The target is an acyl carrier protein from Streptomyces.

Target sequence: MPHYRAKEDHREMQPMSDCYEALAYQLTHSFSIPRKKITPSATLDDVGLDSLGVVELFLSLQEIWGIPLDEGQVTPSLTIAQTATLIEKQLTAARGDTAP

Starting nanobody binder, numbered sequentially along the chain: QVQLVESGGGLVQAGGSLKVSCAASGRTSGIDATAWFRQAPGKEREFVSGIKDDGRTRYADSVKGRFTISRDNTKNTVSLQMDSLKPEDTAVYYCAALVRPDDSDDPGAMNLYWGQGTQVTVSS

This is the structural model for those sequences.
């Protein structure tokens, strides 16, 4: 693993940190979830989102970050960290993989 | 497996009322929640109102006090009474159901099913 902790160069990767904080902002401001409940290991269910609340959250994530919400499963057992990873993957795909 | 069919859409004048209904068939005993979403042209689908199996209801801020969700378990039907309609309520209204998977899946996961939608148009 080359220098990911040391000055990889001046381009520091913060995708999890940035996505995590953006998700935390949505949860606090759009869903009125107290910031202290929002930890990486907490599930969406732990912070008070039932299955319907998770649909609402993912529709917001789709609108903001383009995360797909096709037919399928809704998973209140996702952790905040796992949810932030989904956002990061979508943002990385949008930036780095724009064309064939 | 759940099928959802919406009905009751139409054209109404601003300030008017309309009731849309969602009839569920198939494995309806597994339904955990039924909800209404709507999609205006060129916009993403947004939450309008939902009702949980235990009777708890929720509403988007934009419709609180004007819309009322209700459920008739004998007909497996969820309805949305829409009063004081505004032109910005114009959209295709979709019914969605969250259904507990049959007894072999991940705990907490729900299957999401959508109806085909019913058009509501509010003229100014």
């Amino acid at each position: 693993m080359p220098h990911y902790r040391a000055k990889e160069d001046h381009r520091e990767m913060q995708p999890m940190s940035d996505c995590y904080e953006a998700l935390a902002y949505q949860l606090t401001h759009s869903f009125s979830i107290p910031r202290k409940k929002i930890t990486p290991s907490a599930t969406l269910d732990d912070v008070g989102l039932d299955s319907l609340g998770v649909v609402e959250l993912f529709l917001s994530l789709q609108e903001i970050w383009g995360i797909p919400l096709d037919e399928g499963q809704v998973t209140p057992s996702l952790t905040i960290a796992q949810t932030a990873t989904l956002i990061e993957k979508q943002l990385t795909a949008a930036r780095g993989d724009t064309a064939p | 497996q759940v099928q959802l069919v919406e009905s009751g859409g139409g054209l109404v004048q601003a300030g008017g009322s309309l009731k849309v209904s969602c009839a569920a068939s198939g494995r309806t005993s597994g339904i955990d929640a039924t909800a209404w979403f709507r999609q205006a042209p060129g916009k993403e689908r947004e939450f309008v109102s939902g009702i949980k199996d235990d009777g708890r209801t929720r509403y988007a801020d934009s419709v609180k006090g004007r819309f009322t969700i209700s459920r008739d378990n004998t007909k497996n039907t969820v309805s949305l009474q829409m009063d004081s309609l505004k032109p910005e309520d114009t959209a295709v209204y979709y019914c969605a159901a969250l259904v507990r998977p049959d007894d072999s899946d991940d705990p907490g996961a729900m299957n999401l099913y959508w109806g085909q939608g019913t058009q509501v148009t509010v003229s100014s």

All structures and outcomes here are computed predictions, and none has been tested experimentally.

Problem 1. How does the starting design respond to D32E + L98A + D106T, in CDR1 and CDR3?

Solution. The predicted effect is strongly negative, and no reliable binding pose emerges. Originally, binder Asp32 hydrogen-bonds to target Ser51, Asp106 grazes target Ser77, and Leu98 nestles against target Ser51, Leu52, Val55 and Val74. Alanine may leave that largely hydrophobic patch unfilled, although the three substitutions cannot be separated.

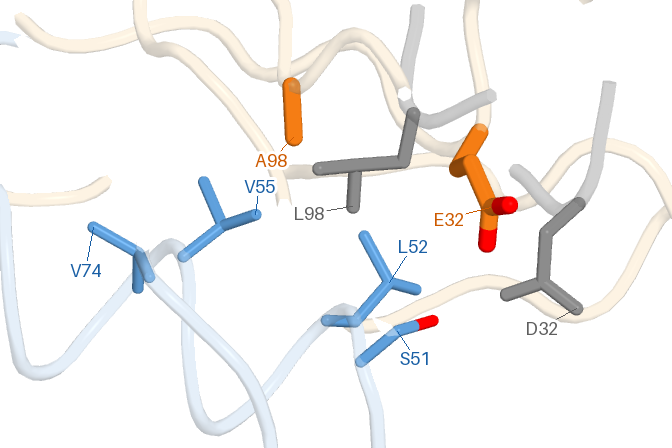
L98A and D32E, with old side chains gray, new ones orange, and target Ser51, Leu52, Val55 and Val74 blue. Each close-up shows one of several predicted models, with close polar atoms joined by dashes; some don't hold up in repeat predictions, and the text doesn't count them.

Problem 2. What does G108P do in CDR3?

Solution. Predicted affinity decreases, and the placement becomes uncertain. Binder Gly108 only brushes target Val74 and Pro76, so lost contacts explain little. Proline may restrict a backbone shape the loop needs.

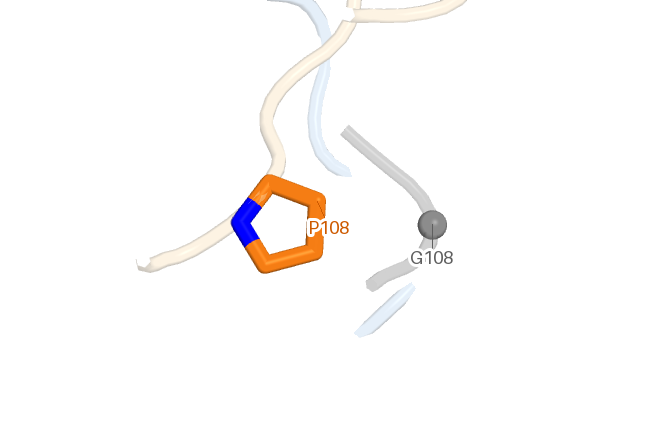
G108P overlaid on the earlier pose, with no target residue close enough to draw.

Problem 3. What about D32T + G108Q?

Solution. The pair is predicted to be tolerated. Binder Gln108 reaches target Asp45 and Pro76 and hydrogen-bonds to Ser77 and, through a backbone interaction, Ser51. Binder Asp106 gains a bond to target Thr75. However, Thr32 drops the bond Asp32 made to target Ser51, and binder Leu98 leaves target Val74. Gains and losses appear to cancel, so the starting sequence remains the working design.

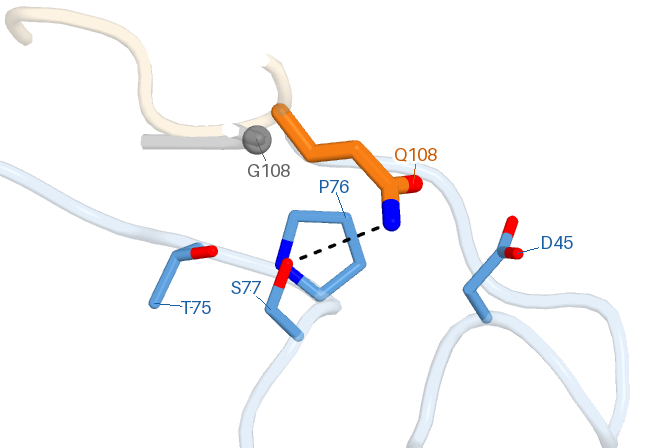
G108Q with target Asp45, Thr75, Pro76 and Ser77.

Problem 4. How does L98I fare in CDR3?

Solution. Predicted affinity is essentially unchanged, and the variant is not adopted. Isoleucine, similarly sized and hydrophobic, keeps leucine's contacts with target Ser51, Leu52, Val55 and Val74. Binder Lys52 loses its salt bridge to target Asp50, and binder Asn111 its hydrogen bond to target Gln73, at no evident cost.

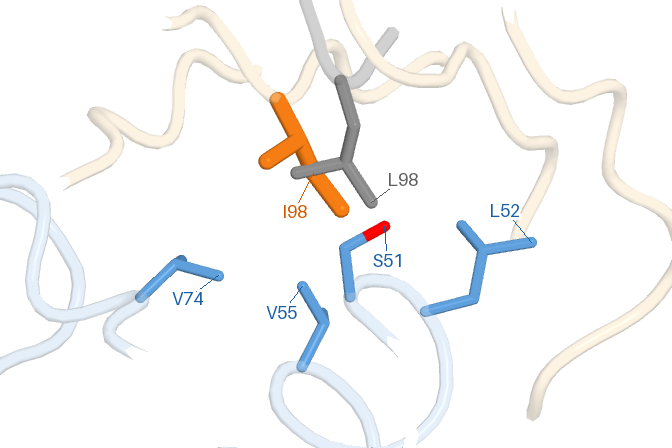
L98I with target Ser51, Leu52, Val55 and Val74.

Problem 5. What follows from P107T + A109H in CDR3?

Solution. This variant is predicted to bind more weakly. Binder position 107 has no lasting target contact with either residue. Ala109 rests against target Gln73, whereas His109 meets Thr75, and binder Asn111 loses its bond to Gln73. The larger ring or the removal of proline may unsettle the loop.

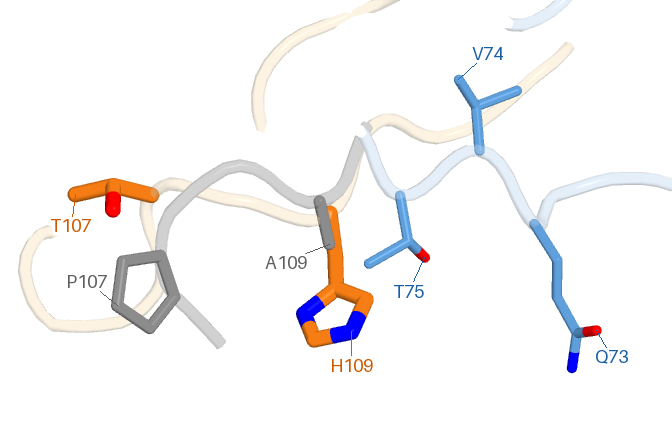
A109H and P107T with target Gln73, Val74 and Thr75.

Problem 6. How does CDR3 take P101S + M110E + N111Y?

Solution. The combination is predicted to be severely damaging, leaving no dependable pose. In the working design, Pro101 skims target Gln73, Asn111 hydrogen-bonds to it, and Met110 pairs backbones with target Val74. A new charge beside a bulky ring could disrupt this pairing, but no single substitution can be blamed.

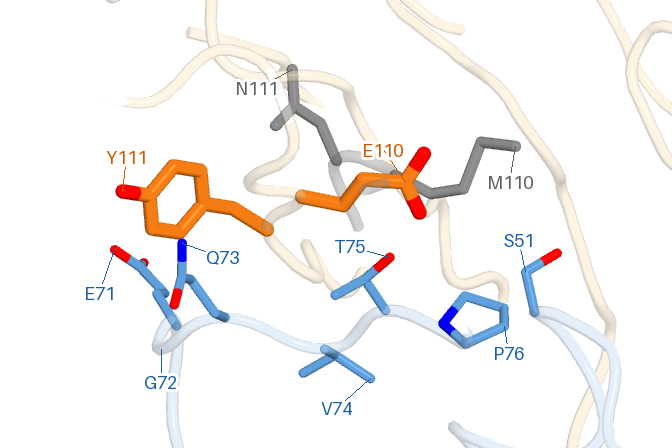
M110E and N111Y with target Ser51 and Glu71 through Pro76.

Problem 7. What does M110Y do on its own?

Solution. It is predicted to be advantageous and joins the working design. Tyr110 preserves the backbone hydrogen bond to target Val74 and adds packing against Ser51 and Pro76. Aromatic rings sit well against proline, which may outweigh the contacts that binder Leu98 and Leu112 lose with target Val74.

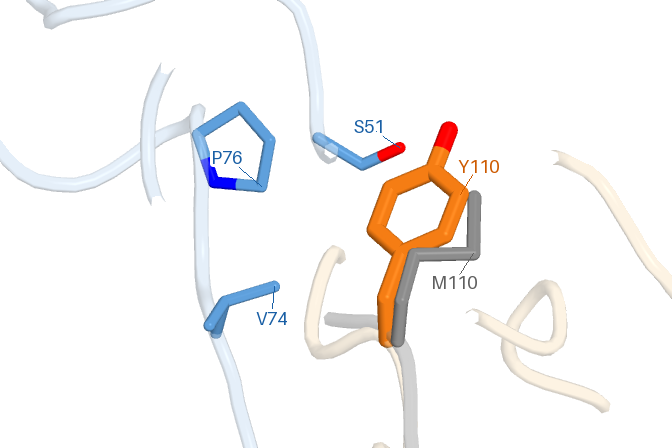
M110Y with target Ser51, Val74 and Pro76.

Problem 8. What happens with K52F + R56K in CDR2?

Solution. Predicted affinity increases, and both substitutions are carried forward. Binder Phe52 gives up lysine's salt bridge to target Asp50 but lies against both Asp50 and Leu52. Binder Ala35 also meets target Leu52, while binder Leu98 and Leu112 regain target Val74. The hydrogen bonds from binder Asp32 and Asn111 disappear. Better hydrophobic burial is a plausible cause, since position 56 makes no persistent contact, though neither substitution is tested alone.

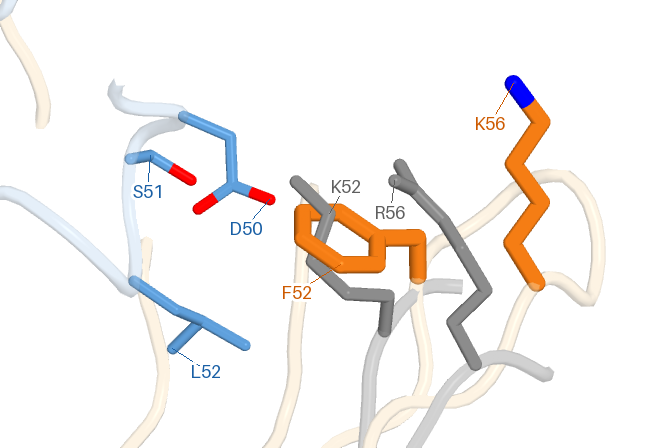
K52F and R56K with target Asp50, Ser51 and Leu52.

Problem 9. What is the effect of F52S?

Solution. Predicted affinity decreases sharply, and the complex cannot be placed reliably. Serine is probably too small and polar to replace the ring covering target Asp50 and Leu52.

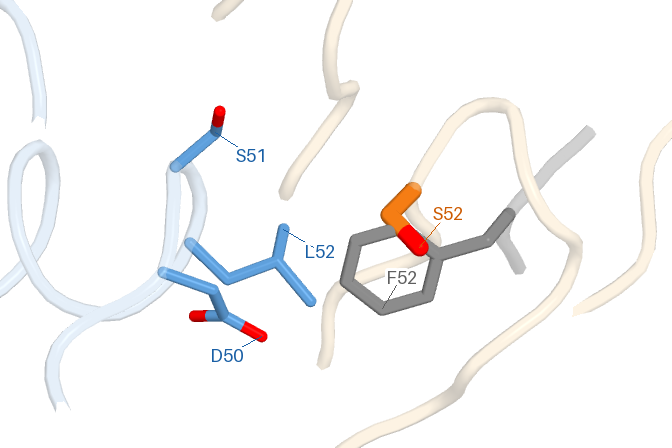
F52S with target Asp50, Ser51 and Leu52.

Problem 10. And F52T?

Solution. This variant is predicted to bind far more weakly, again without a settled pose. Threonine's extra methyl group apparently cannot restore the packing against target Asp50 and Leu52. Lysine and phenylalanine both support a pose, suggesting that reach matters here.

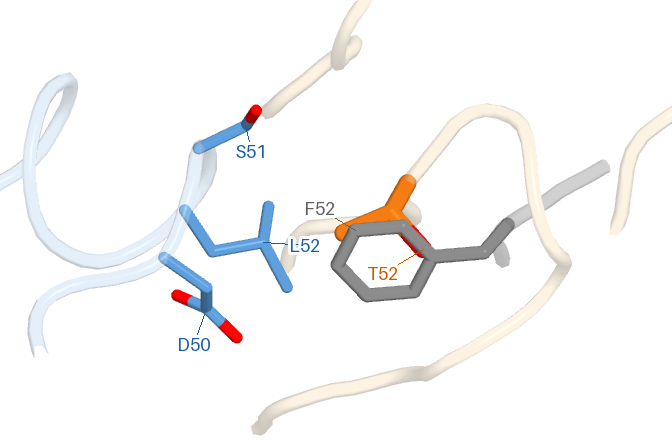
F52T with target Asp50, Ser51 and Leu52.

Problem 11. How does A33F + Y110N + L112M, spanning CDR1 and CDR3, compare?

Solution. The predicted effect is strongly negative, with no trustworthy arrangement. In the working design, Ala33 touches target Leu52, Tyr110 covers target Ser51 and Pro76, and Leu112 meets target Val55 and Val74. Crowding at 33, lost ring packing at 110 or altered shape at 112 could each contribute.

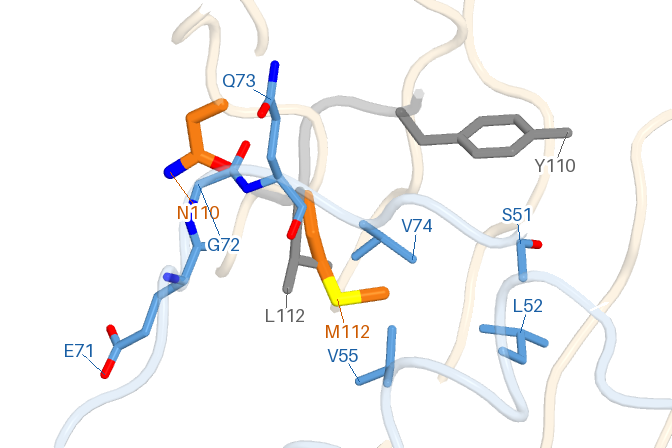
Y110N and L112M overlaid on the earlier pose, with target Ser51, Leu52, Val55 and Glu71 through Val74.

Problem 12. What comes of F52E + G108Y?

Solution. The pair is predicted to be highly damaging, and the pose is unresolved. Glutamate replaces the ring beside target Asp50 and Leu52, and may repel Asp50. Tyrosine also adds bulk where glycine lightly touches target Val74, Thr75 and Pro76, so the cause remains ambiguous.

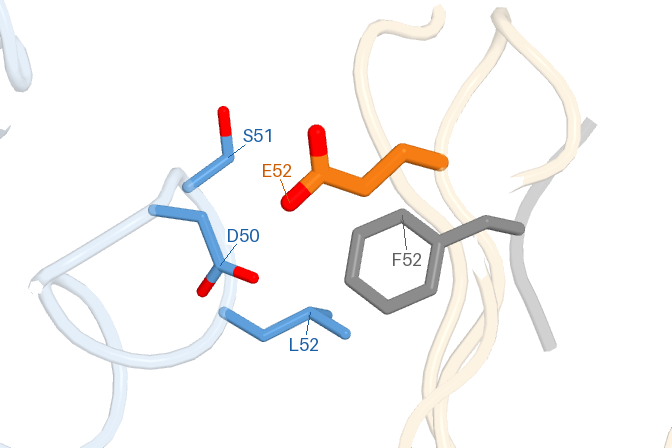
F52E with target Asp50, Ser51 and Leu52.

Problem 13. What does G30R + D32H + R100Y do in CDR1 and CDR3?

Solution. The variant is predicted to bind more tightly and becomes the working design. Binder His32 hydrogen-bonds to target Ser51, which Asp32 by now only grazes, and framework Trp114 gains contact with target Leu59. Positions 30 and 100 make no sustained contact before or after. Shedding a negative charge near this acidic surface may help, but the credit belongs to the set.

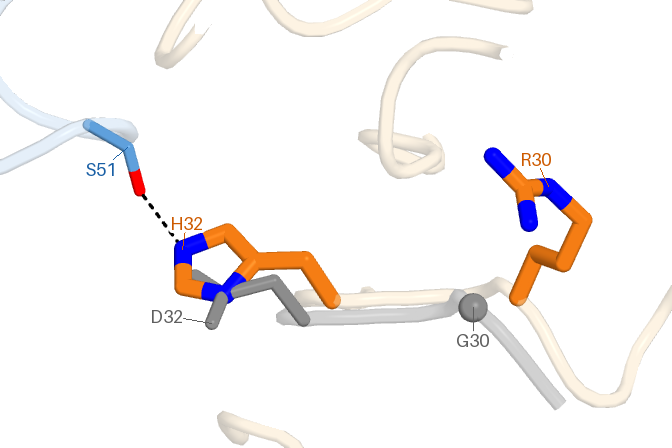
D32H and G30R with target Ser51.

Problem 14. How does G50R + N111Q, in CDR2 and CDR3, fare?

Solution. Predicted affinity decreases steeply, and no clear pose forms. Binder Gly50 lies just within reach of target Leu52, and Asn111 brushes target Gly72 and Gln73. Arginine may crowd the hydrophobic space around that leucine, though glutamine could contribute too.

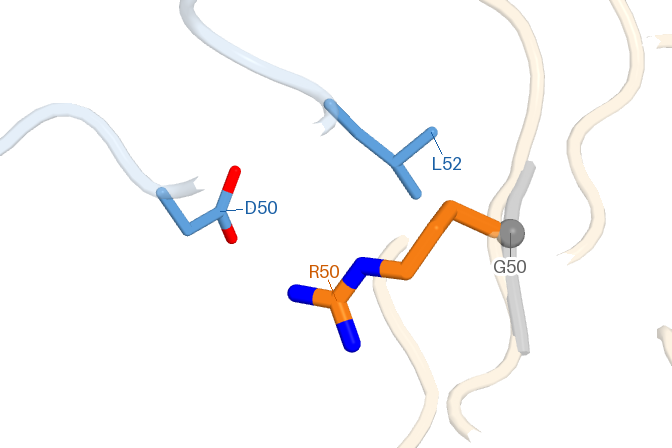
G50R overlaid on the earlier pose, with target Asp50 and Leu52.

Problem 15. What happens with Y110W?

Solution. The predicted effect is large and negative. Trp110 still meets target Pro76 but loses tyrosine's Ser51 contact and backbone bond to Val74. Binder Leu98 also leaves target Val74, and Trp114 leaves target Val55. The double ring seems too bulky to allow the backbone pairing that methionine and tyrosine both keep.

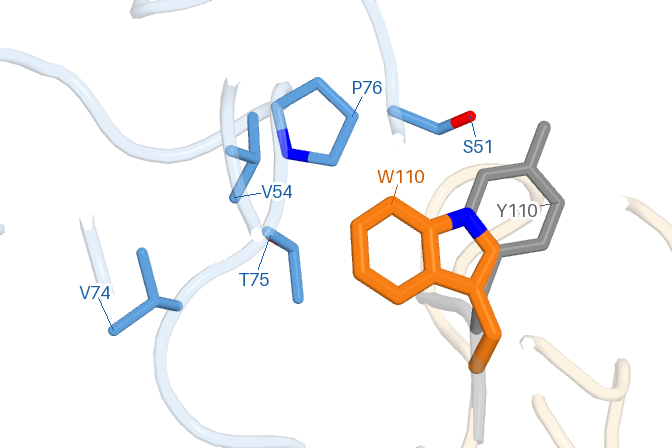
Y110W with target Ser51, Val54, Val74, Thr75 and Pro76.

Problem 16. What does L112G do in CDR3?

Solution. The variant is predicted to bind much more weakly, with no secure placement. Glycine removes the side chain resting on target Val55 and Val74, probably leaving a cavity and loosening the loop.

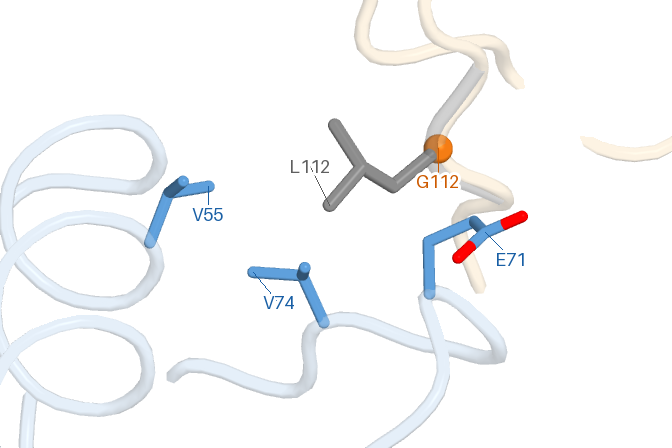
L112G overlaid on the earlier pose, with target Val55, Glu71 and Val74.

Problem 17. How does H32D + F52Y + Y110M compare?

Solution. Predicted affinity decreases. Binder Tyr52 keeps the ring contacts and adds a hydrogen bond to target Asp50, while binder Asp106 and Asn111 bond to target Ser77 and Gln73. However, Asp32 loses histidine's bond to target Ser51, and Met110 keeps the backbone pairing but misses target Pro76. Binder Arg58 also loses its salt bridge to target Asp50. The new polar contacts apparently do not compensate, and Tyr52's own effect is unknown.

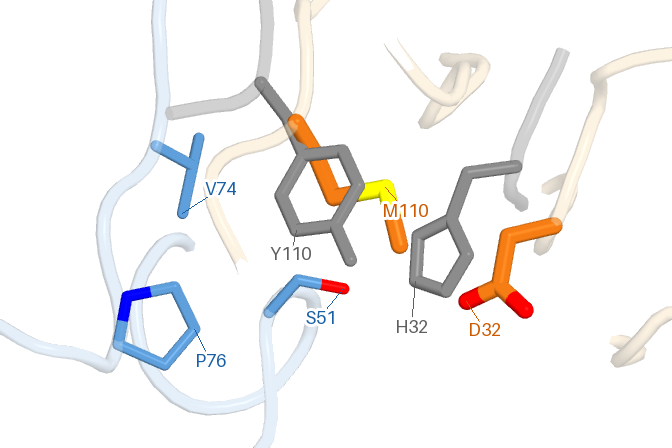
Y110M and H32D with target Ser51, Val74 and Pro76.

Problem 18. What is the effect of L98H?

Solution. It is predicted to be very damaging, and no convincing pose remains. A flat, polar ring probably fits poorly among target Leu52, Val55 and Val74, where leucine and isoleucine both sit comfortably.

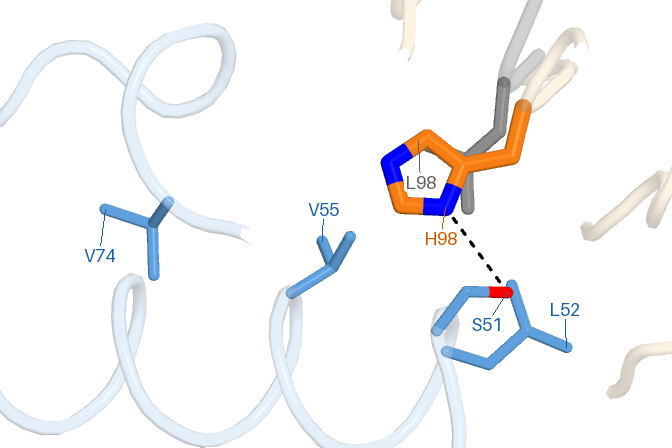
L98H with target Ser51, Leu52, Val55 and Val74.

Problem 19. What follows from A33L + Y110S?

Solution. Predicted affinity decreases greatly, and the binder shifts position. Leu33 still touches target Leu52, but Ser110 loses tyrosine's packing and backbone bond, merely skimming target Asp70 and Gly72. Binder Ala35, Glu44 and Phe52 lose their contacts with target Leu52, Glu63 and Asp50, respectively. Either added bulk at 33 or the missing ring could drive the shift.

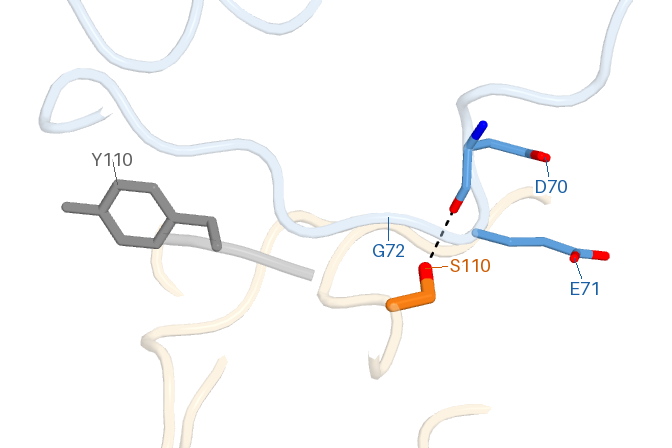
Y110S with target Asp70, Glu71 and Gly72, the old binder overlaid on the new pose.

The best design overall comes from Problem 13 and carries G30R + D32H + K52F + R56K + M110Y + R100Y. Its interface is modelled with confidence, and it is predicted to bind far more tightly than the starting nanobody.

Final sequence: QVQLVESGGGLVQAGGSLKVSCAASGRTSRIHATAWFRQAPGKEREFVSGIFDDGKTRYADSVKGRFTISRDNTKNTVSLQMDSLKPEDTAVYYCAALVYPDDSDDPGAYNLYWGQGTQVTVSS

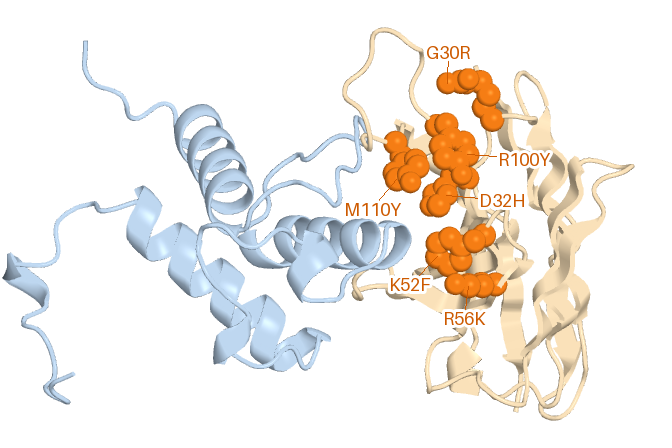
The final complex, with the target pale blue, the binder pale orange and side chains that differ from the start as orange spheres.

For this target, the predictions favor close hydrophobic packing around target Leu52, Val55, Leu59 and Val74. On the binder, that means leucine or isoleucine at 98, leucine at 112 and phenylalanine at 52, supported by framework Phe37, Phe47 and Trp114. Tyrosine is favored at 110, where it covers target Ser51 and Pro76 while pairing backbones with Val74. At the polar edge, binder His32 bonds to target Ser51, and Arg58 forms salt bridges with target Asp50 and Glu56.

The predictions disfavor short polar side chains at binder position 52, histidine at 98, proline at 108, tryptophan at 110 and glycine at 112. Keeping positions 33 and 50 small also looks prudent, though they change only in combinations. Extra hydrogen bonds are not enough in themselves, and the favored designs preserve both the hydrophobic fit and the CDR3 backbone pairing.